Student: The target is a DUF1257 domain-containing protein from Microcoleaceae.

Target sequence: MIARLGVISLTGEVEREELIAQLRAAGVKHNPDDILRIARLPDGKIVFLEIGNDGSGWQHIRKQHAENFAGRGIPEDQIIDAVIAAVINGRILGNQGRSRTVYEIDFNGAIQYISVEVANNGYIVGANPTRQNLIRRFTQER

Starting binder: QKYSKKALKVMDKIRKKLSKKKLKNFSQKDKDKLDDLIDELYTYISQKDIKKFLKDEFGKEYEEFIN

This is the structural model for those sequences.
């Protein structure tokens, strides 16, 4: 057990635990053991992605959209990074459907368009690669 | 069941809209509304499943709404 590895792991755990403590203090419903990613947005809002189930969270995103994400150049092991990057850094273009905000991001040197639903409490409900016809409308037919 | 309740509800809305009026009789407003429903369905189910749903249930002329 090397102290350098312990310090790196402890630093990441401290930031994670700090954000989870803030969720708890705000009365936000969450399952800490299920949180795969948690981050603070530039405006101070905390967003988090849980393991979830077939209807929401990571298991839903993977089951329904991993193949389409891969077709857009985002392999399954990068989807979570891309979704979090979209919410943190993405340029908002509009909406897809009732509840998903469309983000434009530069991800690993390529422009990507990702639709993400973030609930009012910061829970990431779902994400999908933005529908091609909608991208065309936002980028060409405005 | 294969799809979530939310996905099934949107699929039913699409079925109802397409059962009332043939595509050839769609106004631009009708096409825009169908497009909005398909945008929402894309948030719940895969692109491959949407393509199959539209082509198998309604025919190839709905291909313009797949992407």
């Amino acid at each position: 057990m090397i102290a350098r590895l312990g310090v790196i792991s402890l630093t990441g755990e401290v930031e994670r635990e700090e954000l989870i403590a803030q969720l708890r203090a705000a009365g936000v419903k969450h399952n800490p053991d299920d949180i795969l990613r948690i981050a603070r947005l530039p405006d101070g809002k905390i967003v988090f992605l849980e393991i979830g189930n077939d209807g929401s969270g990571w298991q839903h995103i993977r089951k329904q959209h991993a193949e389409n994400f891969a077709g857009r150049g985002i392999p399954e092991d990068q989807i979570i990074d891309a979704v979090i990057a979209a919410v943190i850094n993405g340029r908002i273009l509009g909406n897809q459907g009732r509840s998903r905000t469309v983000y434009e991001i530069d991800f690993n040197g390529a422009i990507q368009y990702i639709s993400v639903e973030v609930a009012n409490n910061g829970y990431i409900v779902g994400a999908n690669p933005t529908r091609q016809n909608l991208i065309r409308r936002f980028t060409q037919e405005r | 069941q294969k799809y979530s309740k939310k996905a099934l509800k949107v699929m039913d809305k699409i079925r109802k809209k397409l059962s009332k009026k043939k595509l050839k009789n769609f106004s631009q407003k009708d096409k825009d509304k169908l497009d909005d429903l398909i945008d929402e369905l894309y948030t719940y189910i895969s692109q491959k499943d949407i393509k199959k749903f539209l082509k198998d249930e309604f025919g190839k002329e709905y291909e313009e709404f797949i992407n």

Nothing here is measured: the structures and all effects on binding are a model's predictions.

What happens with the binder substitutions Ile38Tyr and Tyr42His?

Tutor: Both original residues, in helix 2, rest against target Arg131. The mutant comes out far behind in the prediction. It has no reliable placement, perhaps because packing around that arginine is disturbed.

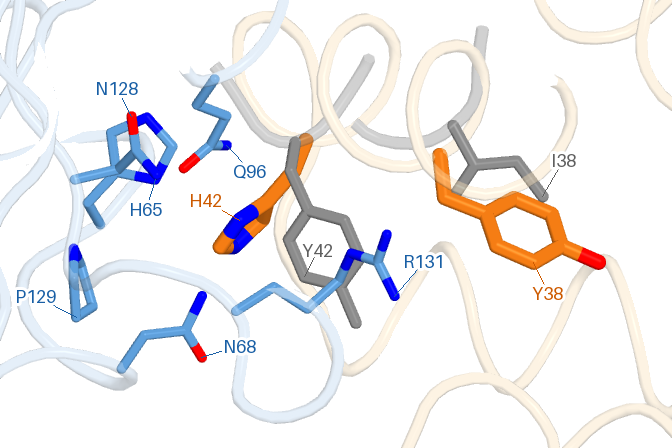
Tyr42His and Ile38Tyr near target His65 and Arg131, with old side chains gray, new ones orange and target residues blue. Each close-up shows one of several predicted models, with close polar atoms joined by dashes; the text counts only contacts that most of the models share.

Student: What about Asp39Thr, Tyr42His and Asn67Thr?

Tutor: Binder Asp39 contacts target Gln96 and forms a salt bridge with Arg131, which binder Tyr42 also touches. The binder's terminal Asn67 hydrogen-bonds to target Asn133. The modelled interface deteriorates sharply, leaving no dependable pose. Losing the charge pair may contribute.

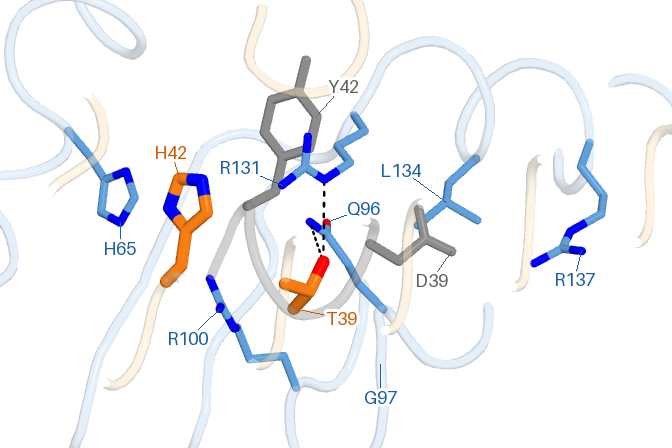
Asp39Thr and Tyr42His near target Gln96 and Arg131.

Student: And Asp39Ile, Glu64Trp and Asn67Leu?

Tutor: These replace that same salt-bridging aspartate and two residues hydrogen-bonded to target Asn133. The prediction puts the mutant far behind. Its placement is uncertain, but three hydrophobic side chains plausibly suit these polar partners poorly.

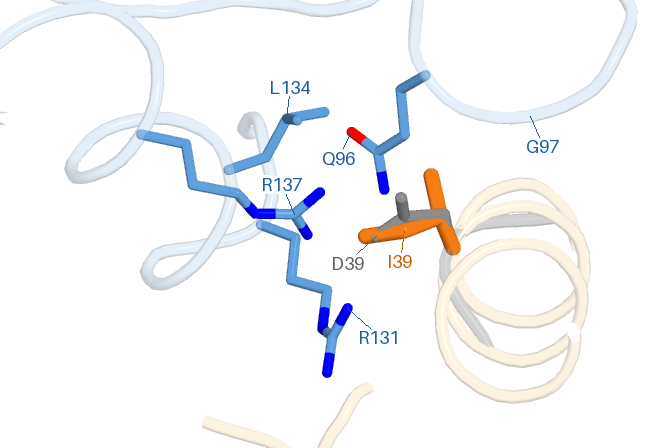
Asp39Ile laid onto the earlier pose, near target Gln96 and Arg131.

Student: How do Glu40Asp, Tyr44Gly and Ile45Val fare?

Tutor: Binder Glu40 leans on target Arg98, while the other two graze the target around Gln64 and His65. The modelled interface deteriorates. The shorter aspartate scarcely reaches the arginine, and glycine may also loosen helix 2.

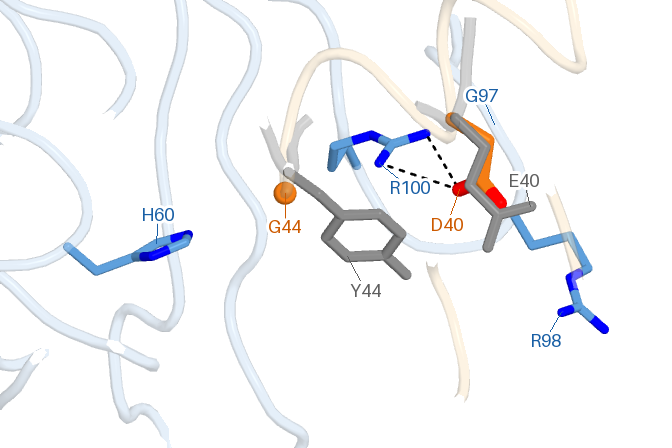
Glu40Asp and Tyr44Gly near target His60 and Arg98.

Student: What does Tyr44Ile do alone?

Tutor: The tyrosine, at the end of helix 2, only brushes target His60, Gln64 and His65. This mutant comes out ahead in the prediction and becomes the baseline. Isoleucine still just skims the first two, so contacts don't explain the gain.

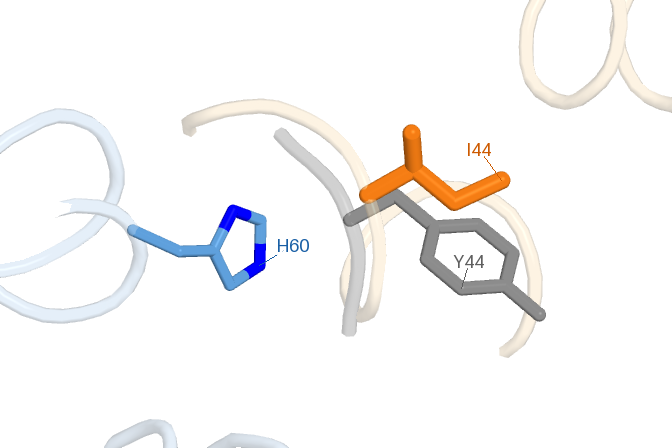
Tyr44Ile beside target His60.

Student: And Thr43His, next door?

Tutor: The threonine makes backbone hydrogen bonds with target His60 and Arg100 and lies against the latter. The modelled interface deteriorates greatly. No trustworthy pose emerges, suggesting that the larger ring doesn't fit in this arrangement.

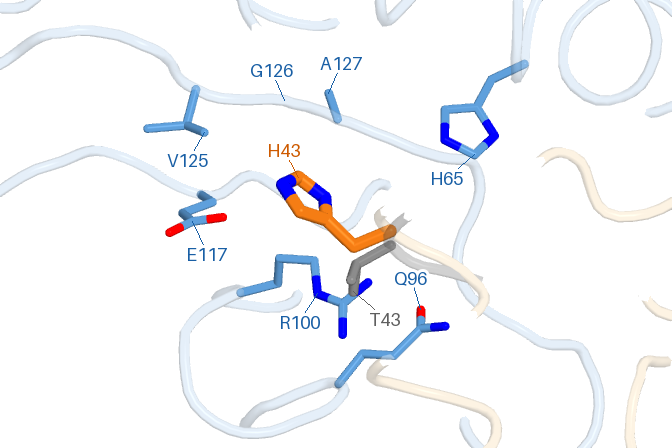
Thr43His near target Arg100, Glu117 and Val125.

Student: What about Ile38Gln, Ser46His and Phe65Leu?

Tutor: Binder Ile38 touches target Arg131, while the loop serine and helix 4 phenylalanine make backbone hydrogen bonds with target Gln64 and Arg131, respectively. The mutant falls behind in the prediction. Those contacts persist, and histidine adds a bond to target Glu67, but binder Asp35 loses its backbone bond with target Arg131, possibly offsetting the addition.

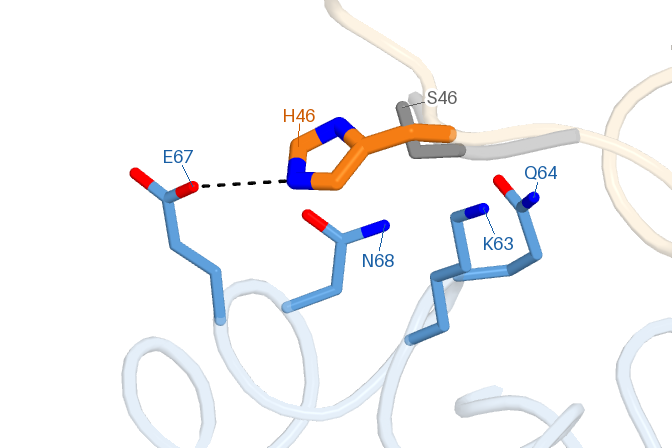
Ser46His near target Gln64 and Glu67.

Student: Suppose Ile38Gln comes with Asp39Glu?

Tutor: Both original residues contact target Arg131, and the aspartate also meets target Gln96. Here the modelled interface deteriorates severely, with no convincing placement. Glutamate keeps the charge, so its extra length may matter, though neither substitution is isolated.

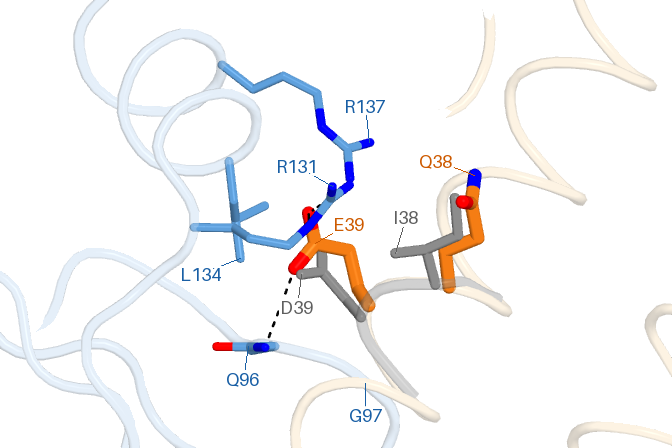
Asp39Glu and Ile38Gln near target Gln96 and Arg131.

Student: What follows from Ile45Gln and Gln47Asn?

Tutor: The loop isoleucine grazes target Gln64 and His65, and the helix 3 glutamine hydrogen-bonds to target Asn68. This pair comes out behind in the prediction. Local contacts survive, but binder Asp35 again loses its backbone bond with target Arg131, suggesting an indirect effect.

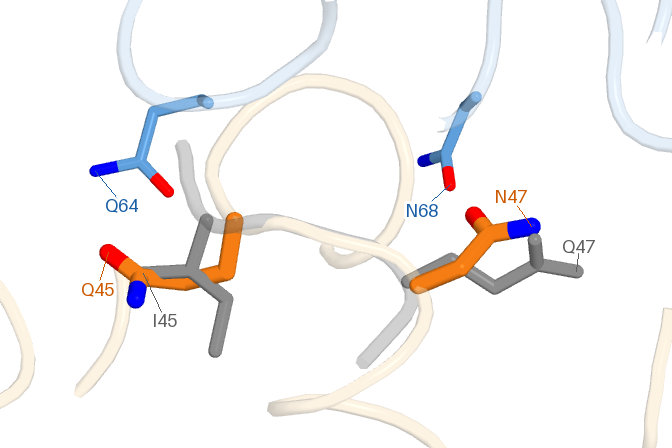
Gln47Asn and Ile45Gln near target Gln64 and Asn68.

Student: And Asp35Val, Gln47Arg and Phe65Met?

Tutor: The aspartate forms a salt bridge with target Arg131, and both it and the phenylalanine make backbone bonds there. The glutamine bonds to target Asn68. The modelled interface deteriorates drastically, and the pose is unresolved. Removing an acid while adding a positive charge probably suits this arginine-rich surface badly.

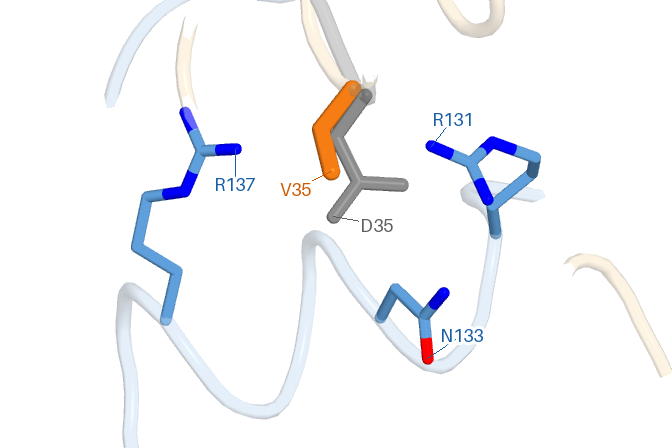
Asp35Val laid onto the earlier pose, near target Arg131 and Arg137.

Student: How about Asp39Asn with Gln47Ile?

Tutor: The aspartate contacts target Gln96 and pairs with Arg131, and the glutamine bonds to target Asn68. The modelled interface improves, so both substitutions join Tyr44Ile in the baseline. Asparagine keeps the target Gln96 contacts and trades the salt bridge for a hydrogen bond, while isoleucine settles against target Asn68 and Arg131. Preserved polar geometry and added packing may both help.

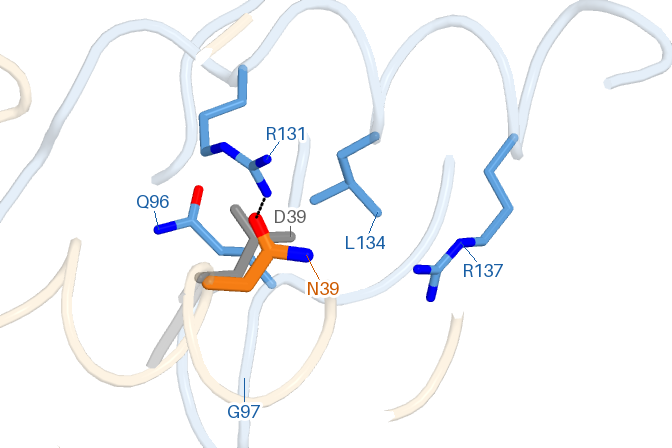
Asp39Asn near target Gln96 and Arg131.

Student: What happens with Tyr42Asp, Thr43His and Phe65Tyr?

Tutor: In this baseline, the tyrosine lies against target His65, Asn128 and Arg131 and bonds to Asn68 and Pro129. The threonine contacts target His60 and Arg100, and the phenylalanine has its backbone bond with target Arg131. The mutant comes out ahead in the prediction, and all three substitutions are carried forward.

The binder shifts. Its Asp42 forms a salt bridge with target Arg100 and hydrogen-bonds to Gln64 and His65. Its His43 bonds to target Gly55, His60, Arg100 and Glu117 and rests on Val125, while its Tyr65 makes little contact. Binder Gln28 and Asp32 now engage target Arg137. Since histidine fared poorly alone, its fit probably depends on the changed neighbors and pose.

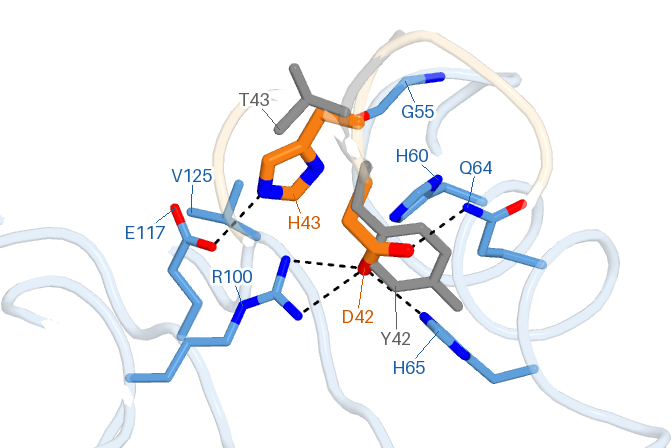
Tyr42Asp and Thr43His near target Gln64, Arg100 and Glu117, with the old binder laid onto the new pose.

Student: And Ser46Gln with Lys51Leu?

Tutor: The serine now only skims target Gln64, and the helix 3 lysine brushes target Asn68. The modelled interface deteriorates. Glutamine grazes target Lys63 and Gln64, and leucine finds no lasting partner. Such faint contacts offer no clear explanation.

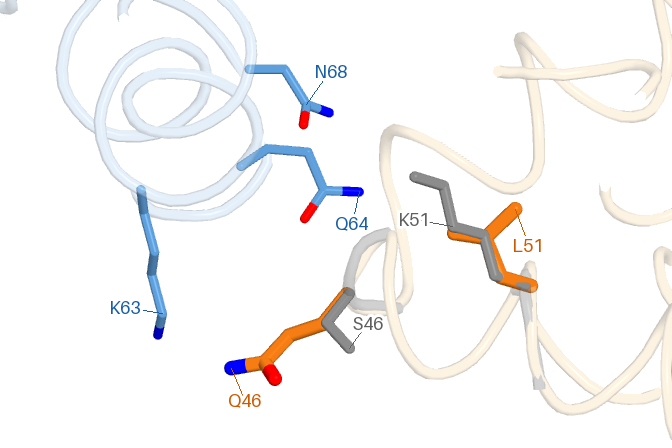
Ser46Gln and Lys51Leu near target Lys63, Gln64 and Asn68.

Student: What about the reversions Asn39Asp and Tyr65Phe?

Tutor: Binder Asn39 now hydrogen-bonds to target Gln96, Ser99 and Arg100, while the tyrosine hardly reaches target Arg131 and Asn133. The mutant lands far behind in the prediction. Aspartate regains its salt bridge with target Arg131, and phenylalanine makes a backbone bond with target Asn133. However, the pose shifts, costing binder Gln28 its packing against target Arg137 and binder Asp36 its packing and hydrogen bond with target Arg98. The restored charge pair may draw the helix out of position.

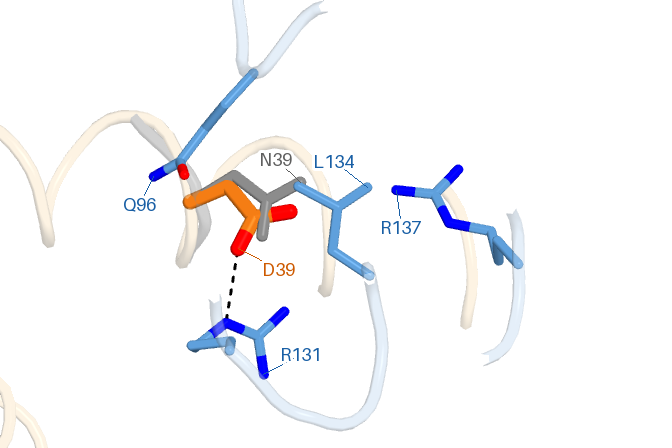
Asn39Asp near target Gln96 and Arg131, with the old binder laid onto the new pose.

Student: What does Asp42Leu do?

Tutor: The aspartate pairs with target Arg100 and bonds to Gln64 and His65. The modelled interface deteriorates steeply, and no reliable pose remains. Leucine has a similar branched shape but no charge or side-chain hydrogen bonding, so those features probably matter here.

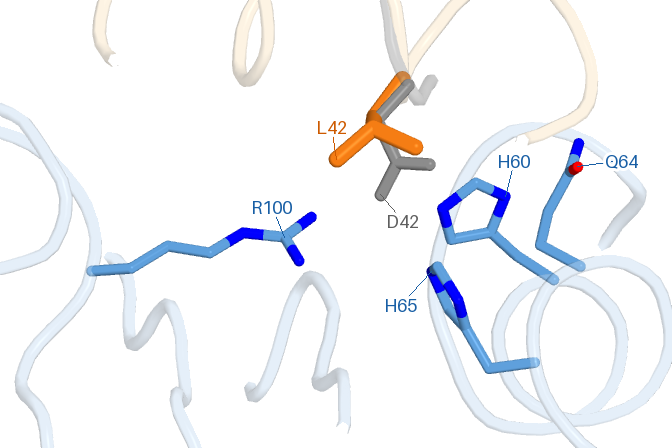
Asp42Leu near target Gln64, His65 and Arg100.

Student: And Asn39Tyr?

Tutor: The asparagine links target Gln96, Ser99 and Arg100. This mutant comes out far behind in the prediction. Tyrosine lies against target Arg100 and bonds to Glu117, and some contacts appear elsewhere. But binder Asp32 and Asp42 lose their salt bridges, and binder His43 loses its bond to target Arg100. The bulky ring seems to disrupt the surrounding network.

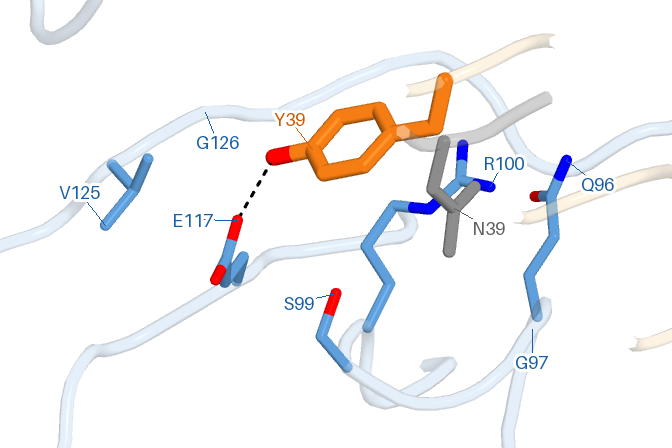
Asn39Tyr near target Gln96, Arg100 and Glu117.

Student: Which design is best overall?

Tutor: The one carrying Asp39Asn, Tyr42Asp, Thr43His, Tyr44Ile, Gln47Ile and Phe65Tyr. It comes out far ahead of the start in the prediction, with a confidently modelled interface.

Final binder: QKYSKKALKVMDKIRKKLSKKKLKNFSQKDKDKLDDLINELDHIISIKDIKKFLKDEFGKEYEEYIN

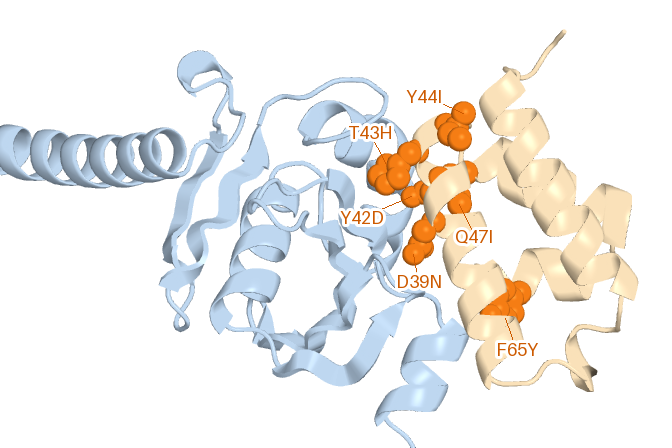
The final complex, with the target pale blue, the binder pale orange and side chains that differ from the start as orange spheres.

Student: So what does this target want from a binder?

Tutor: The predictions favor a polar, acid-rich face on helix 2. Binder Asp32, Asp35, Asp36 and Asp42 pair with target Arg137, Arg131, Arg98 and Arg100, respectively. At binder position 39 they favor a compact, neutral amide, and at 43 a histidine reaching target His60 and Glu117, though only alongside the accompanying substitutions. Single substitutions give the clearest support to binder Asn39 and Asp42. At the edge, isoleucine is favored at 44 for unclear reasons, while binder Ile47 and Tyr65 have no separately established benefit.

The predictions discourage bulk at 39, leucine at 42 and, more tentatively, removing the acid at 35. They also caution against offering an acid to every arginine: in the final arrangement, the mutant restoring aspartate at 39 gains a salt bridge yet falls far behind.